Client: The target is a SWIM-type domain-containing protein from Cytophagales, possibly just one domain of it.

Target sequence: MLPFPNFEQVIDTKILSAGYRYYAYQHIIEITLKDIGEWVAKVKGSQIYDVEIKLGNGYVEYFKCDCADGSLGEVCKHVVAVLYHIRESQMQTREDFAAFNTEVQTMLKDIPKEDMEAFMVSFASQNKNFREKLMAEFGE

Starting binder, a 75-residue minibinder: NKSEELKKNLEEFEKLVSLVSSGNIDDFVFMYLYKAILRFLKIMAKAPKDSEEYKEAKIAAAILYALAQLVYEKQ

Computed backbone of the complex, before any changes:
Amino acid sequence: MLPFPNFEQVIDTKILSAGYRYYAYQHIIEITLKDIGEWVAKVKGSQIYDVEIKLGNGYVEYFKCDCADGSLGEVCKHVVAVLYHIRESQMQTREDFAAFNTEVQTMLKDIPKEDMEAFMVSFASQNKNFREKLMAEFGE
Amino acid sequence: NKSEELKKNLEEFEKLVSLVSSGNIDDFVFMYLYKAILRFLKIMAKAPKDSEEYKEAKIAAAILYALAQLVYEKQ
């Protein structure tokens, strides 16, 4: 099972080098965050390959590529390229949050208690899953 | 009186709150929290400041910001 973000620790150096080159030279022509922790991508090599990646619990829970090596269940340069892209995106998000505008931060922290309470009551009344979770945590 | 955009984002808000409260606080959850905050800020930018749309989007963004801060500090 490949660790994430530290996938380099368990992947052959030759595959890592090829994957990084594919990432750096923009061989990823499409990538979409399909759902929480799930990416789908198209990577251009000798042809266009479909890559799927699911992350969770500090690991790559699932990876797939329809290239020759990927069809054998091996981690290929196309999967590695996508892993590099995902990790960079996460690092960029952390940097963007750290640089978050101070005025926006202040505005978001200055919510009157009565408005917060009214929102919580209204949201719980309109959202069954949220209401049930509140009752499970606090309704005993 | 809620826009479809606000309704859709409040559904994702519920999913994110549920995910964090169950202890799932890794870096990709953080990325989702941040992106959701940005979407609520965009809704606020379009809505009149005295509207329920603006108020609800602001409160949702504030809750997600607090969760993102907790996740950021634990990583």

How does the binder sit?

Consultant: All structures and outcomes here are computational predictions, judged at the interface, and none is measured. The binder uses three helices. The first leans against the target's Phe119 and Phe123. The second runs from the target's strands, around Leu33 and Trp39, along the helix bearing Gln90, Thr93 and Phe97. The third covers target residues from Arg94 to Phe119. This design is our initial template, the best so far, against which each variant is compared.

Client: What happens with arginine in place of the binder's Leu10 and isoleucine in place of Lys58?

Consultant: The pair is predicted to destabilize the complex greatly, and no reliable binding arrangement emerges. In the template, Leu10 touches the target's Phe119 and Phe123, while Lys58 lies along its Met107 and Ile111. A charge beside those rings may be costly, but either mutation could be responsible.

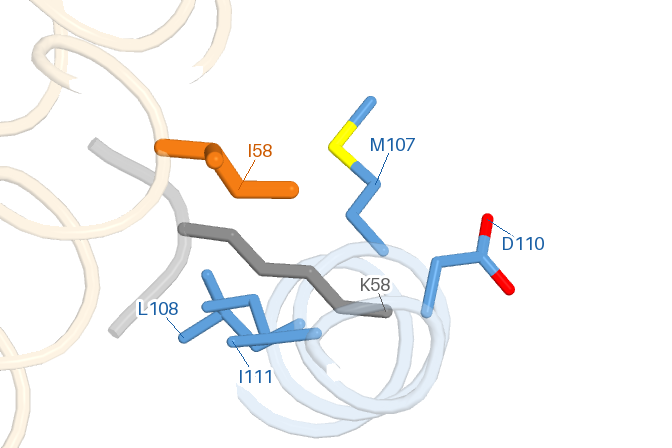
Isoleucine in place of Lys58 near target Met107 and Ile111, with the old side chain gray, the new one orange and target residues blue. Only one of the repeated predictions is pictured each time, with dashes for its possible hydrogen bonds; the description keeps to bonds found in a majority of the models.

Client: And tryptophan in place of Ile37?

Consultant: That variant is expected to be a weaker binder, with an uncertain placement. Ile37, in the second helix, only grazes the target's Phe100 and Leu108. The loose contact may leave too little room for an indole ring.

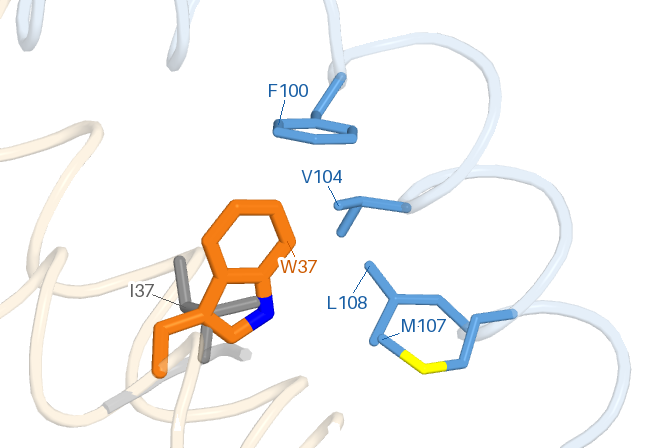
Tryptophan in place of Ile37, with target Phe100, Val104, Met107 and Leu108.

Client: How about lysine in place of Leu16 with phenylalanine in place of Tyr72?

Consultant: Together they are computed to be highly unfavorable. Leu16 originally brushes the target's Ile36, and Tyr72 rests against its Arg94 and Phe97. One mutation adds a charge and the other removes a hydroxyl, but without a dependable model of the complex their effects cannot be separated.

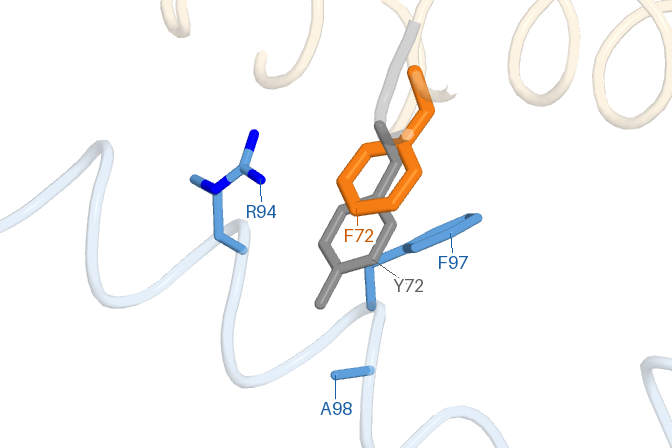
Phenylalanine in place of Tyr72, overlaid on the template's pose, near target Arg94 and Phe97.

Client: Suppose we put asparagine in place of Met31 and tryptophan in place of Ala62?

Consultant: This is predicted to destabilize the complex. Met31 reaches the target's Trp39, Ser89, Gln90 and Thr93, whereas the shorter asparagine keeps only Thr93. Trp62 adds the target's Met116 to alanine's contacts with Leu108 and Ile111, but the salt bridge from binder Lys55 to target Asp115 disappears. Lost reach or added bulk could each contribute.

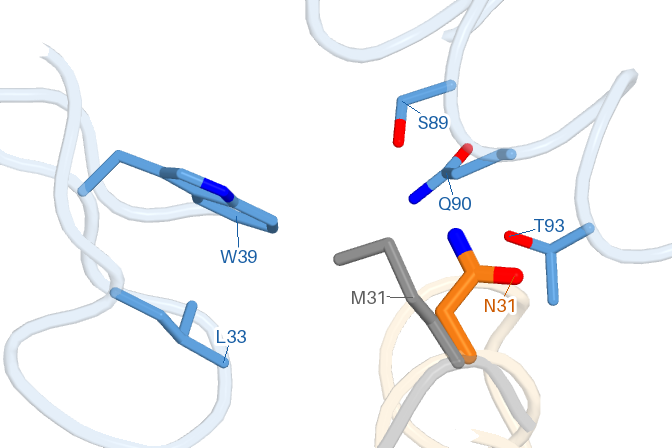
Asparagine in place of Met31, with target Trp39, Ser89, Gln90 and Thr93.

Client: What does isoleucine in place of Tyr34 do?

Consultant: A much weaker binder is expected, and it has no trustworthy docking position. Tyr34 spreads across the target's Thr93, Asp96, Phe97 and Phe100. Isoleucine is hydrophobic, but probably cannot cover that surface as a broad, flat ring does.

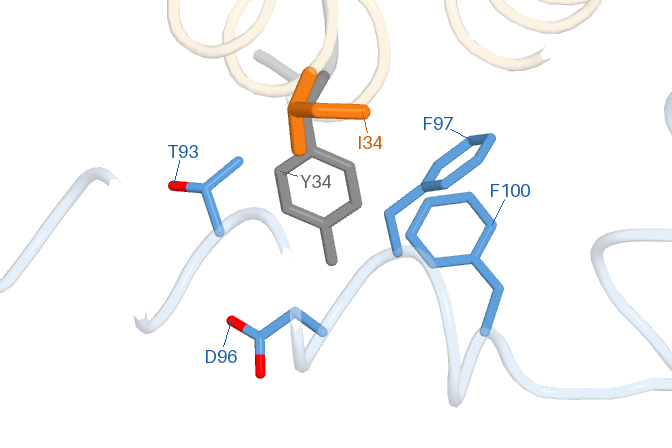
Isoleucine in place of Tyr34, facing target Thr93, Asp96, Phe97 and Phe100.

Client: And leucine in place of Phe13 alongside phenylalanine in place of Tyr32?

Consultant: Predicted stability is about unchanged, so the template stays. Leu13 keeps the target's Phe123 but loses Phe119. Phe32 gives up tyrosine's hydrogen bonds to the backbone of target Asp35 and Ile36, yet still touches Leu33 and Ile36 and now meets Trp39. Those bonds seem dispensable, at least in this pairing.

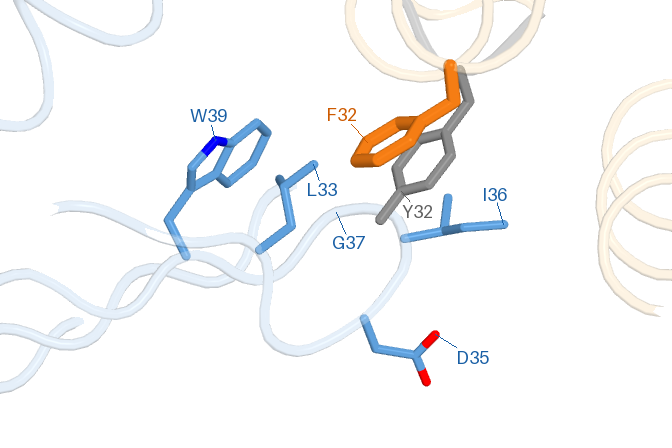
Phenylalanine in place of Tyr32, beside target Leu33, Asp35, Ile36 and Trp39.

Client: What about histidine in place of Tyr34 and lysine in place of Ala62?

Consultant: The combination is computed to be unfavorable. Histidine retains the target's Thr93, Asp96 and Phe97 but falls short of Phe100. Lys62 keeps the target's Ile111, loses Leu108 and brings a charge into oily surroundings. Both are plausible costs.

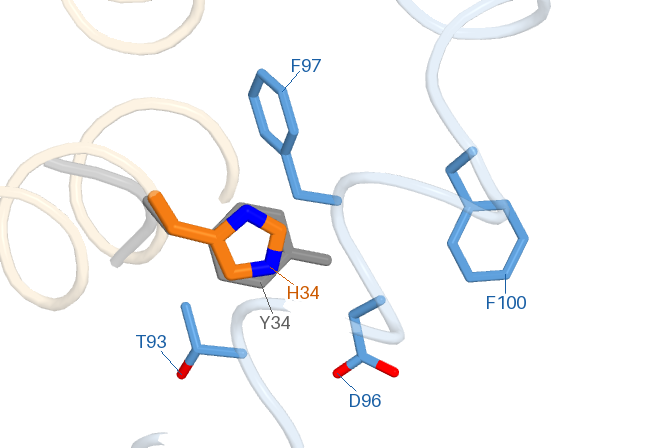
Histidine in place of Tyr34, with target Thr93, Asp96, Phe97 and Phe100.

Client: Does valine in place of Glu14 matter?

Consultant: It is computed to be roughly neutral, and is not kept. Either side chain touches the target's Phe123, so this first-helix contact apparently does not need a charge. Binder Lys55 loses its salt bridge to target Asp115 with little overall consequence.

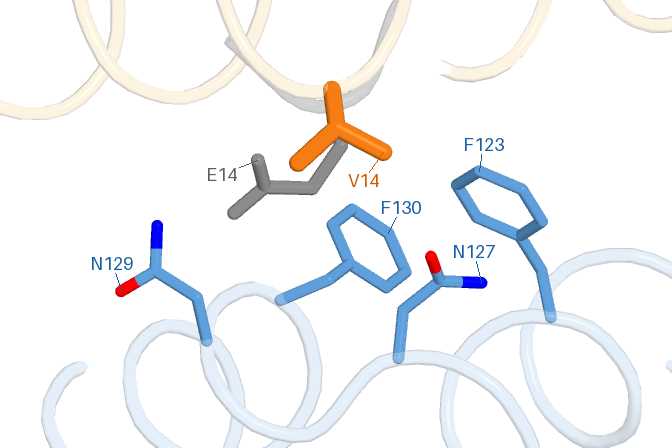
Valine in place of Glu14, near target Phe123 and Phe130.

Client: How does methionine in place of Asp27 fare with asparagine in place of Phe28?

Consultant: This pair is predicted to stabilize the complex greatly, and it becomes the template. Met27 trades aspartate's salt bridge to the target's Arg94 for packing against that residue, while staying against Gln90. Asn28 gives up phenylalanine's contacts with the target's Leu55 and Gly56, keeps Gly37 and forms a hydrogen bond to Gln90. Binder Tyr32 also loses its hydrogen bonds to the target backbone. The start of the second helix may fit better with a flexible nonpolar chain beside a small amide, though neither mutation can be credited alone.

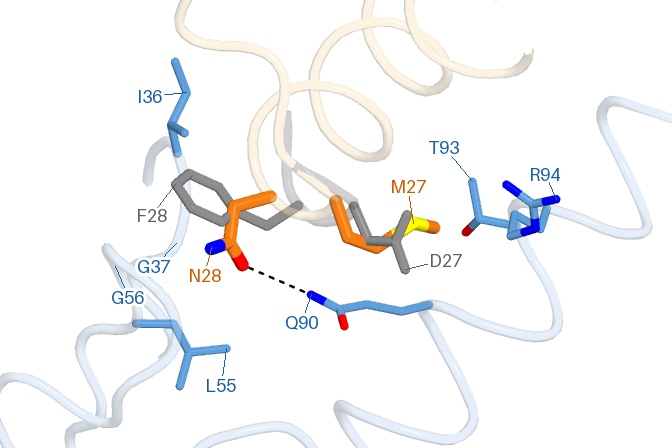
Methionine in place of Asp27 and asparagine in place of Phe28, with target Gly37, Leu55, Gln90 and Arg94.

Client: From there, what about aspartate in place of Phe13?

Consultant: Expect a far weaker binder. Phenylalanine nestles against the target's Phe119 and Phe123, while aspartate scarcely reaches Phe123. Since leucine is tolerated in its paired variant, this position probably needs hydrophobic bulk more than a ring as such.

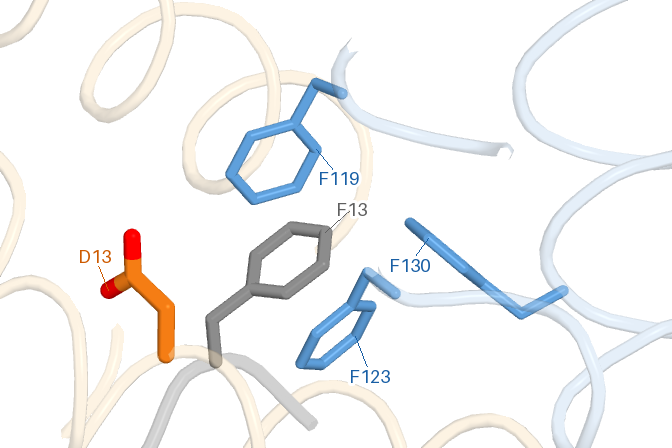
Aspartate in place of Phe13, with target Phe119, Phe123 and Phe130.

Client: And histidine in place of Met31?

Consultant: It is computed to be favorable, and joins Met27 and Asn28 in the template. Histidine lets go of the target's Leu33, preserves methionine's contacts with Trp39, Ser89 and Gln90, and hydrogen-bonds to Thr93. It seems to combine a polar group with enough size to fill this partly polar site, which asparagine does not span.

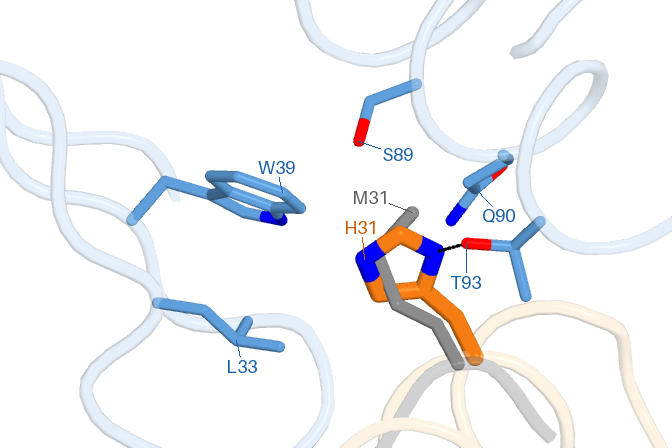
Histidine in place of Met31, among target Trp39, Ser89, Gln90 and Thr93.

Client: What follows from aspartate in place of Ala68 plus phenylalanine in place of Gln69?

Consultant: They are predicted to destabilize the complex severely, leaving its geometry unresolved. Both original residues, in the third helix, touch the target's Phe97. A carboxylate against that ring or crowding by a new ring could be at fault.

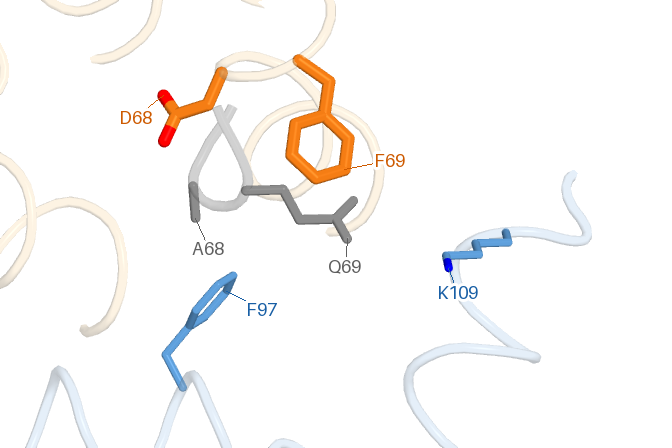
Aspartate in place of Ala68 and phenylalanine in place of Gln69, overlaid on the template's pose, with target Phe97 and Lys109.

Client: What about aspartate in place of Tyr32?

Consultant: That is computed to be strongly unfavorable. Tyrosine covers the target's Leu33, Asp35 and Ile36. Aspartate keeps only Ile36, and a new hydrogen bond to the backbone of target Gly37 apparently cannot replace the ring's coverage. Its negative charge may also sit poorly near Asp35.

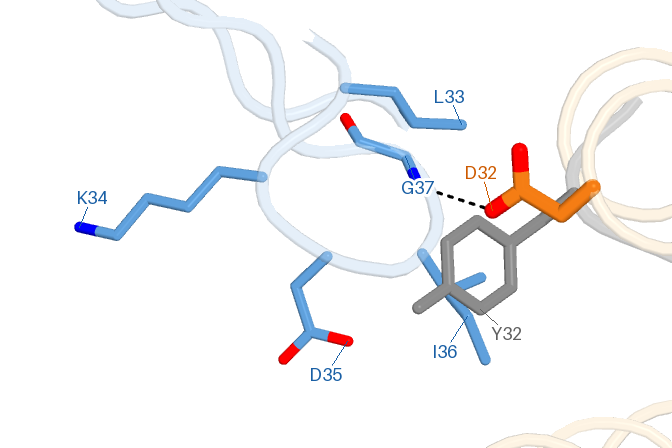
Aspartate in place of Tyr32, beside target Leu33, Asp35, Ile36 and Gly37.

Client: And asparagine in place of Tyr34?

Consultant: A weaker binder is expected. Asparagine holds on to the target's Thr93 but abandons Asp96, Phe97 and Phe100. Like the isoleucine and histidine variants, this suggests that the site needs tyrosine's full size.

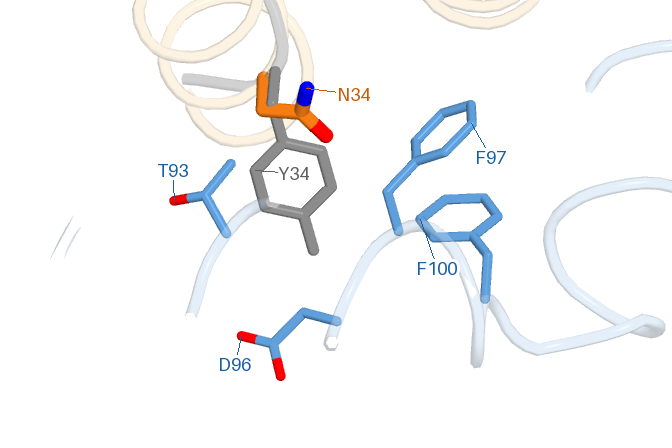
Asparagine in place of Tyr34, facing target Thr93, Asp96, Phe97 and Phe100.

Client: How about tyrosine in place of Phe30?

Consultant: This mutation is predicted to destabilize the complex sharply. Both rings touch the target's Thr93, Arg94 and Phe97, so the local contacts do not explain it. Elsewhere, binder Leu41, Ala62 and Tyr72 lose their respective contacts with target Val104, Ile111 and Arg94. Perhaps accommodating the hydroxyl shifts the binder.

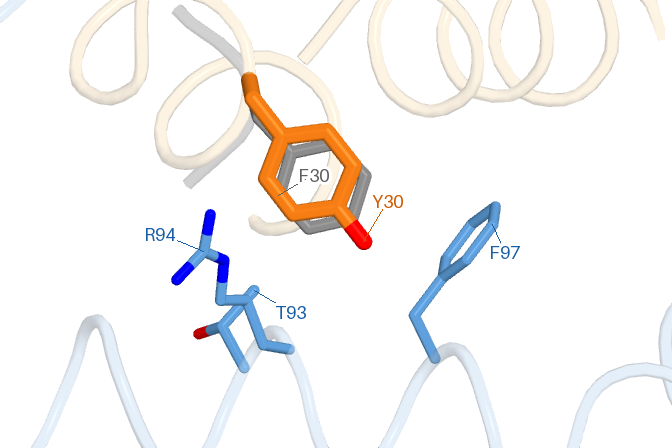
Tyrosine in place of Phe30, with target Thr93, Arg94 and Phe97.

Client: What of glutamine in place of Ile43 with tryptophan in place of Tyr65?

Consultant: The pair is computed to be unfavorable. Neither residue at binder position 43 makes lasting contact with the target. Tyr65 touches the target's Phe97, Phe100 and Leu108 and hydrogen-bonds to Gln105. Tryptophan keeps Phe97 and Leu108, exchanges Phe100 for Val104 and bonds to Asn101 instead. The bigger ring may disturb nearby packing, although Gln43 could also affect the binder's own fold.

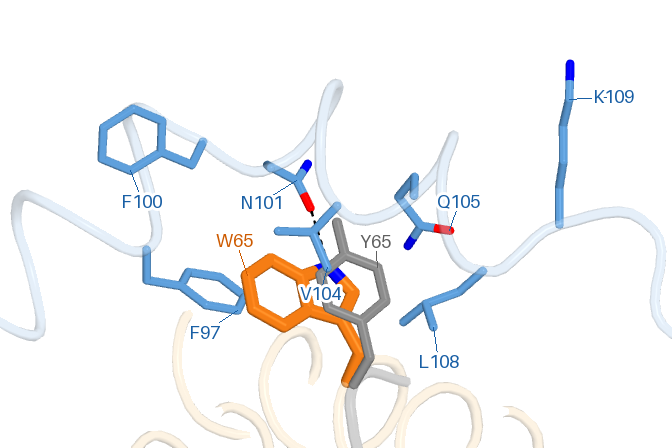
Tryptophan in place of Tyr65, with target Phe97, Phe100, Asn101, Gln105 and Leu108.

Client: And isoleucine in place of Phe30?

Consultant: That variant is expected to be a much weaker binder, and the prediction cannot place it reliably. The ring that meets the target's Thr93, Arg94 and Phe97 is gone. Taken with the tyrosine result, this suggests a close fit to phenylalanine's shape.

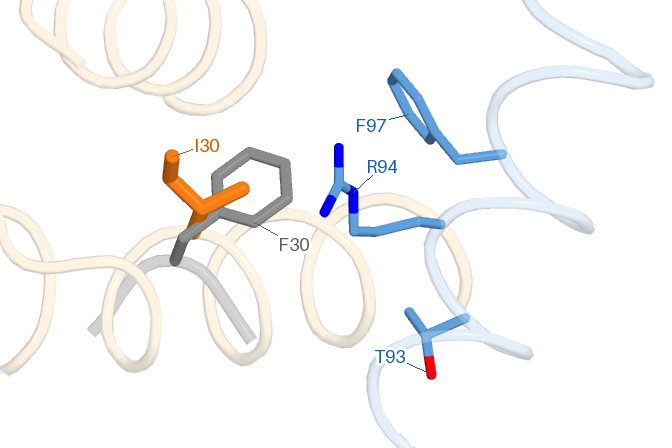
Isoleucine in place of Phe30, with target Thr93, Arg94 and Phe97.

Client: What does leucine in place of Tyr32 give?

Consultant: It is predicted to destabilize the complex considerably. Leucine keeps the target's Leu33 but loses Asp35 and Ile36. Binder Lys15 also loses its salt bridge to target Asp35, and binder His31 parts from target Trp39. Of the replacements at this position, only phenylalanine is tolerated, in its paired variant, which points to a need for an aromatic ring.

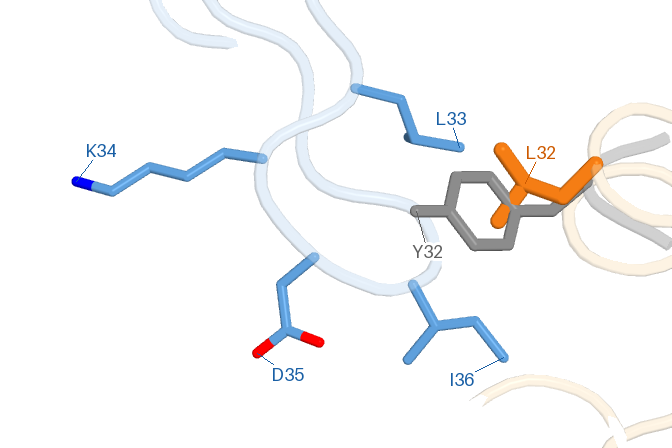
Leucine in place of Tyr32, beside target Leu33, Asp35 and Ile36.

Client: And proline in place of Leu16?

Consultant: The computed effect is unfavorable. Leucine's faint contact with the target's Ile36 vanishes, and binder Tyr32 slips off target Leu33. Proline lacks the backbone NH that helices use for hydrogen bonding, so distortion of the first helix may matter more than the lost contact.

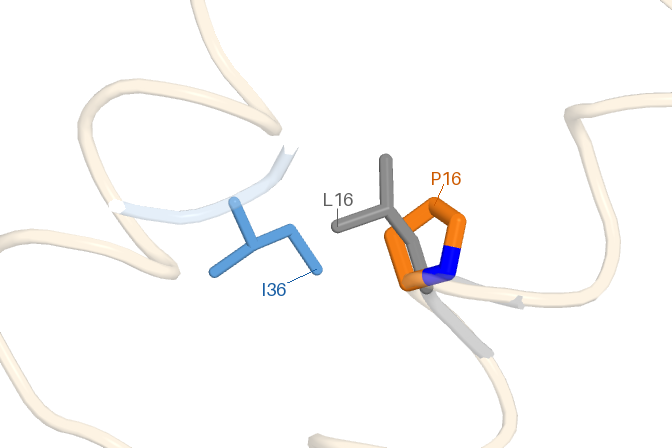
Proline in place of Leu16, near target Ile36.

Client: Which design comes out best overall?

Consultant: The one with methionine in place of Asp27, asparagine in place of Phe28 and histidine in place of Met31. It is expected to be a far stronger binder than the starting design, and its interface is predicted with confidence.

Final sequence: NKSEELKKNLEEFEKLVSLVSSGNIDMNVFHYLYKAILRFLKIMAKAPKDSEEYKEAKIAAAILYALAQLVYEKQ

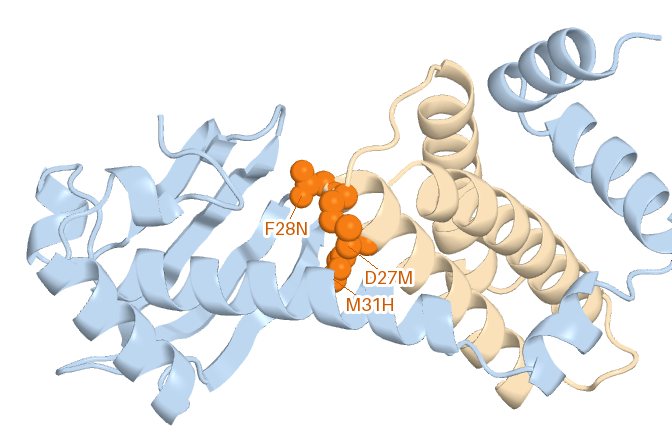
The whole final complex, with the target pale blue, the binder pale orange and side chains that differ from the start as orange spheres.

Client: So what does this target want from a binder?

Consultant: The predictions favor a second helix carrying aromatic rings: Phe30 and Tyr34 against the target's Thr93 and Phe97, and a ring at binder position 32 over its Leu33 and Ile36. Around the target's Gln90, they favor Met27 paired with Asn28, plus His31, which offers both bulk and a hydrogen bond to target Thr93.

On the first helix, binder position 13 appears to need a sizable hydrophobic side chain facing the target's Phe119 and Phe123, while position 14 is more forgiving. On the third, they support keeping Ala62, Tyr65, Ala68 and Gln69, though that evidence comes only from paired mutations.

They argue against smaller side chains at binder positions 30, 32 and 34, a hydroxyl on Phe30, tryptophan at 37, proline at 16 and charges against the target's hydrophobic patches. Preserving a particular salt bridge seems to matter less than preserving a close fit.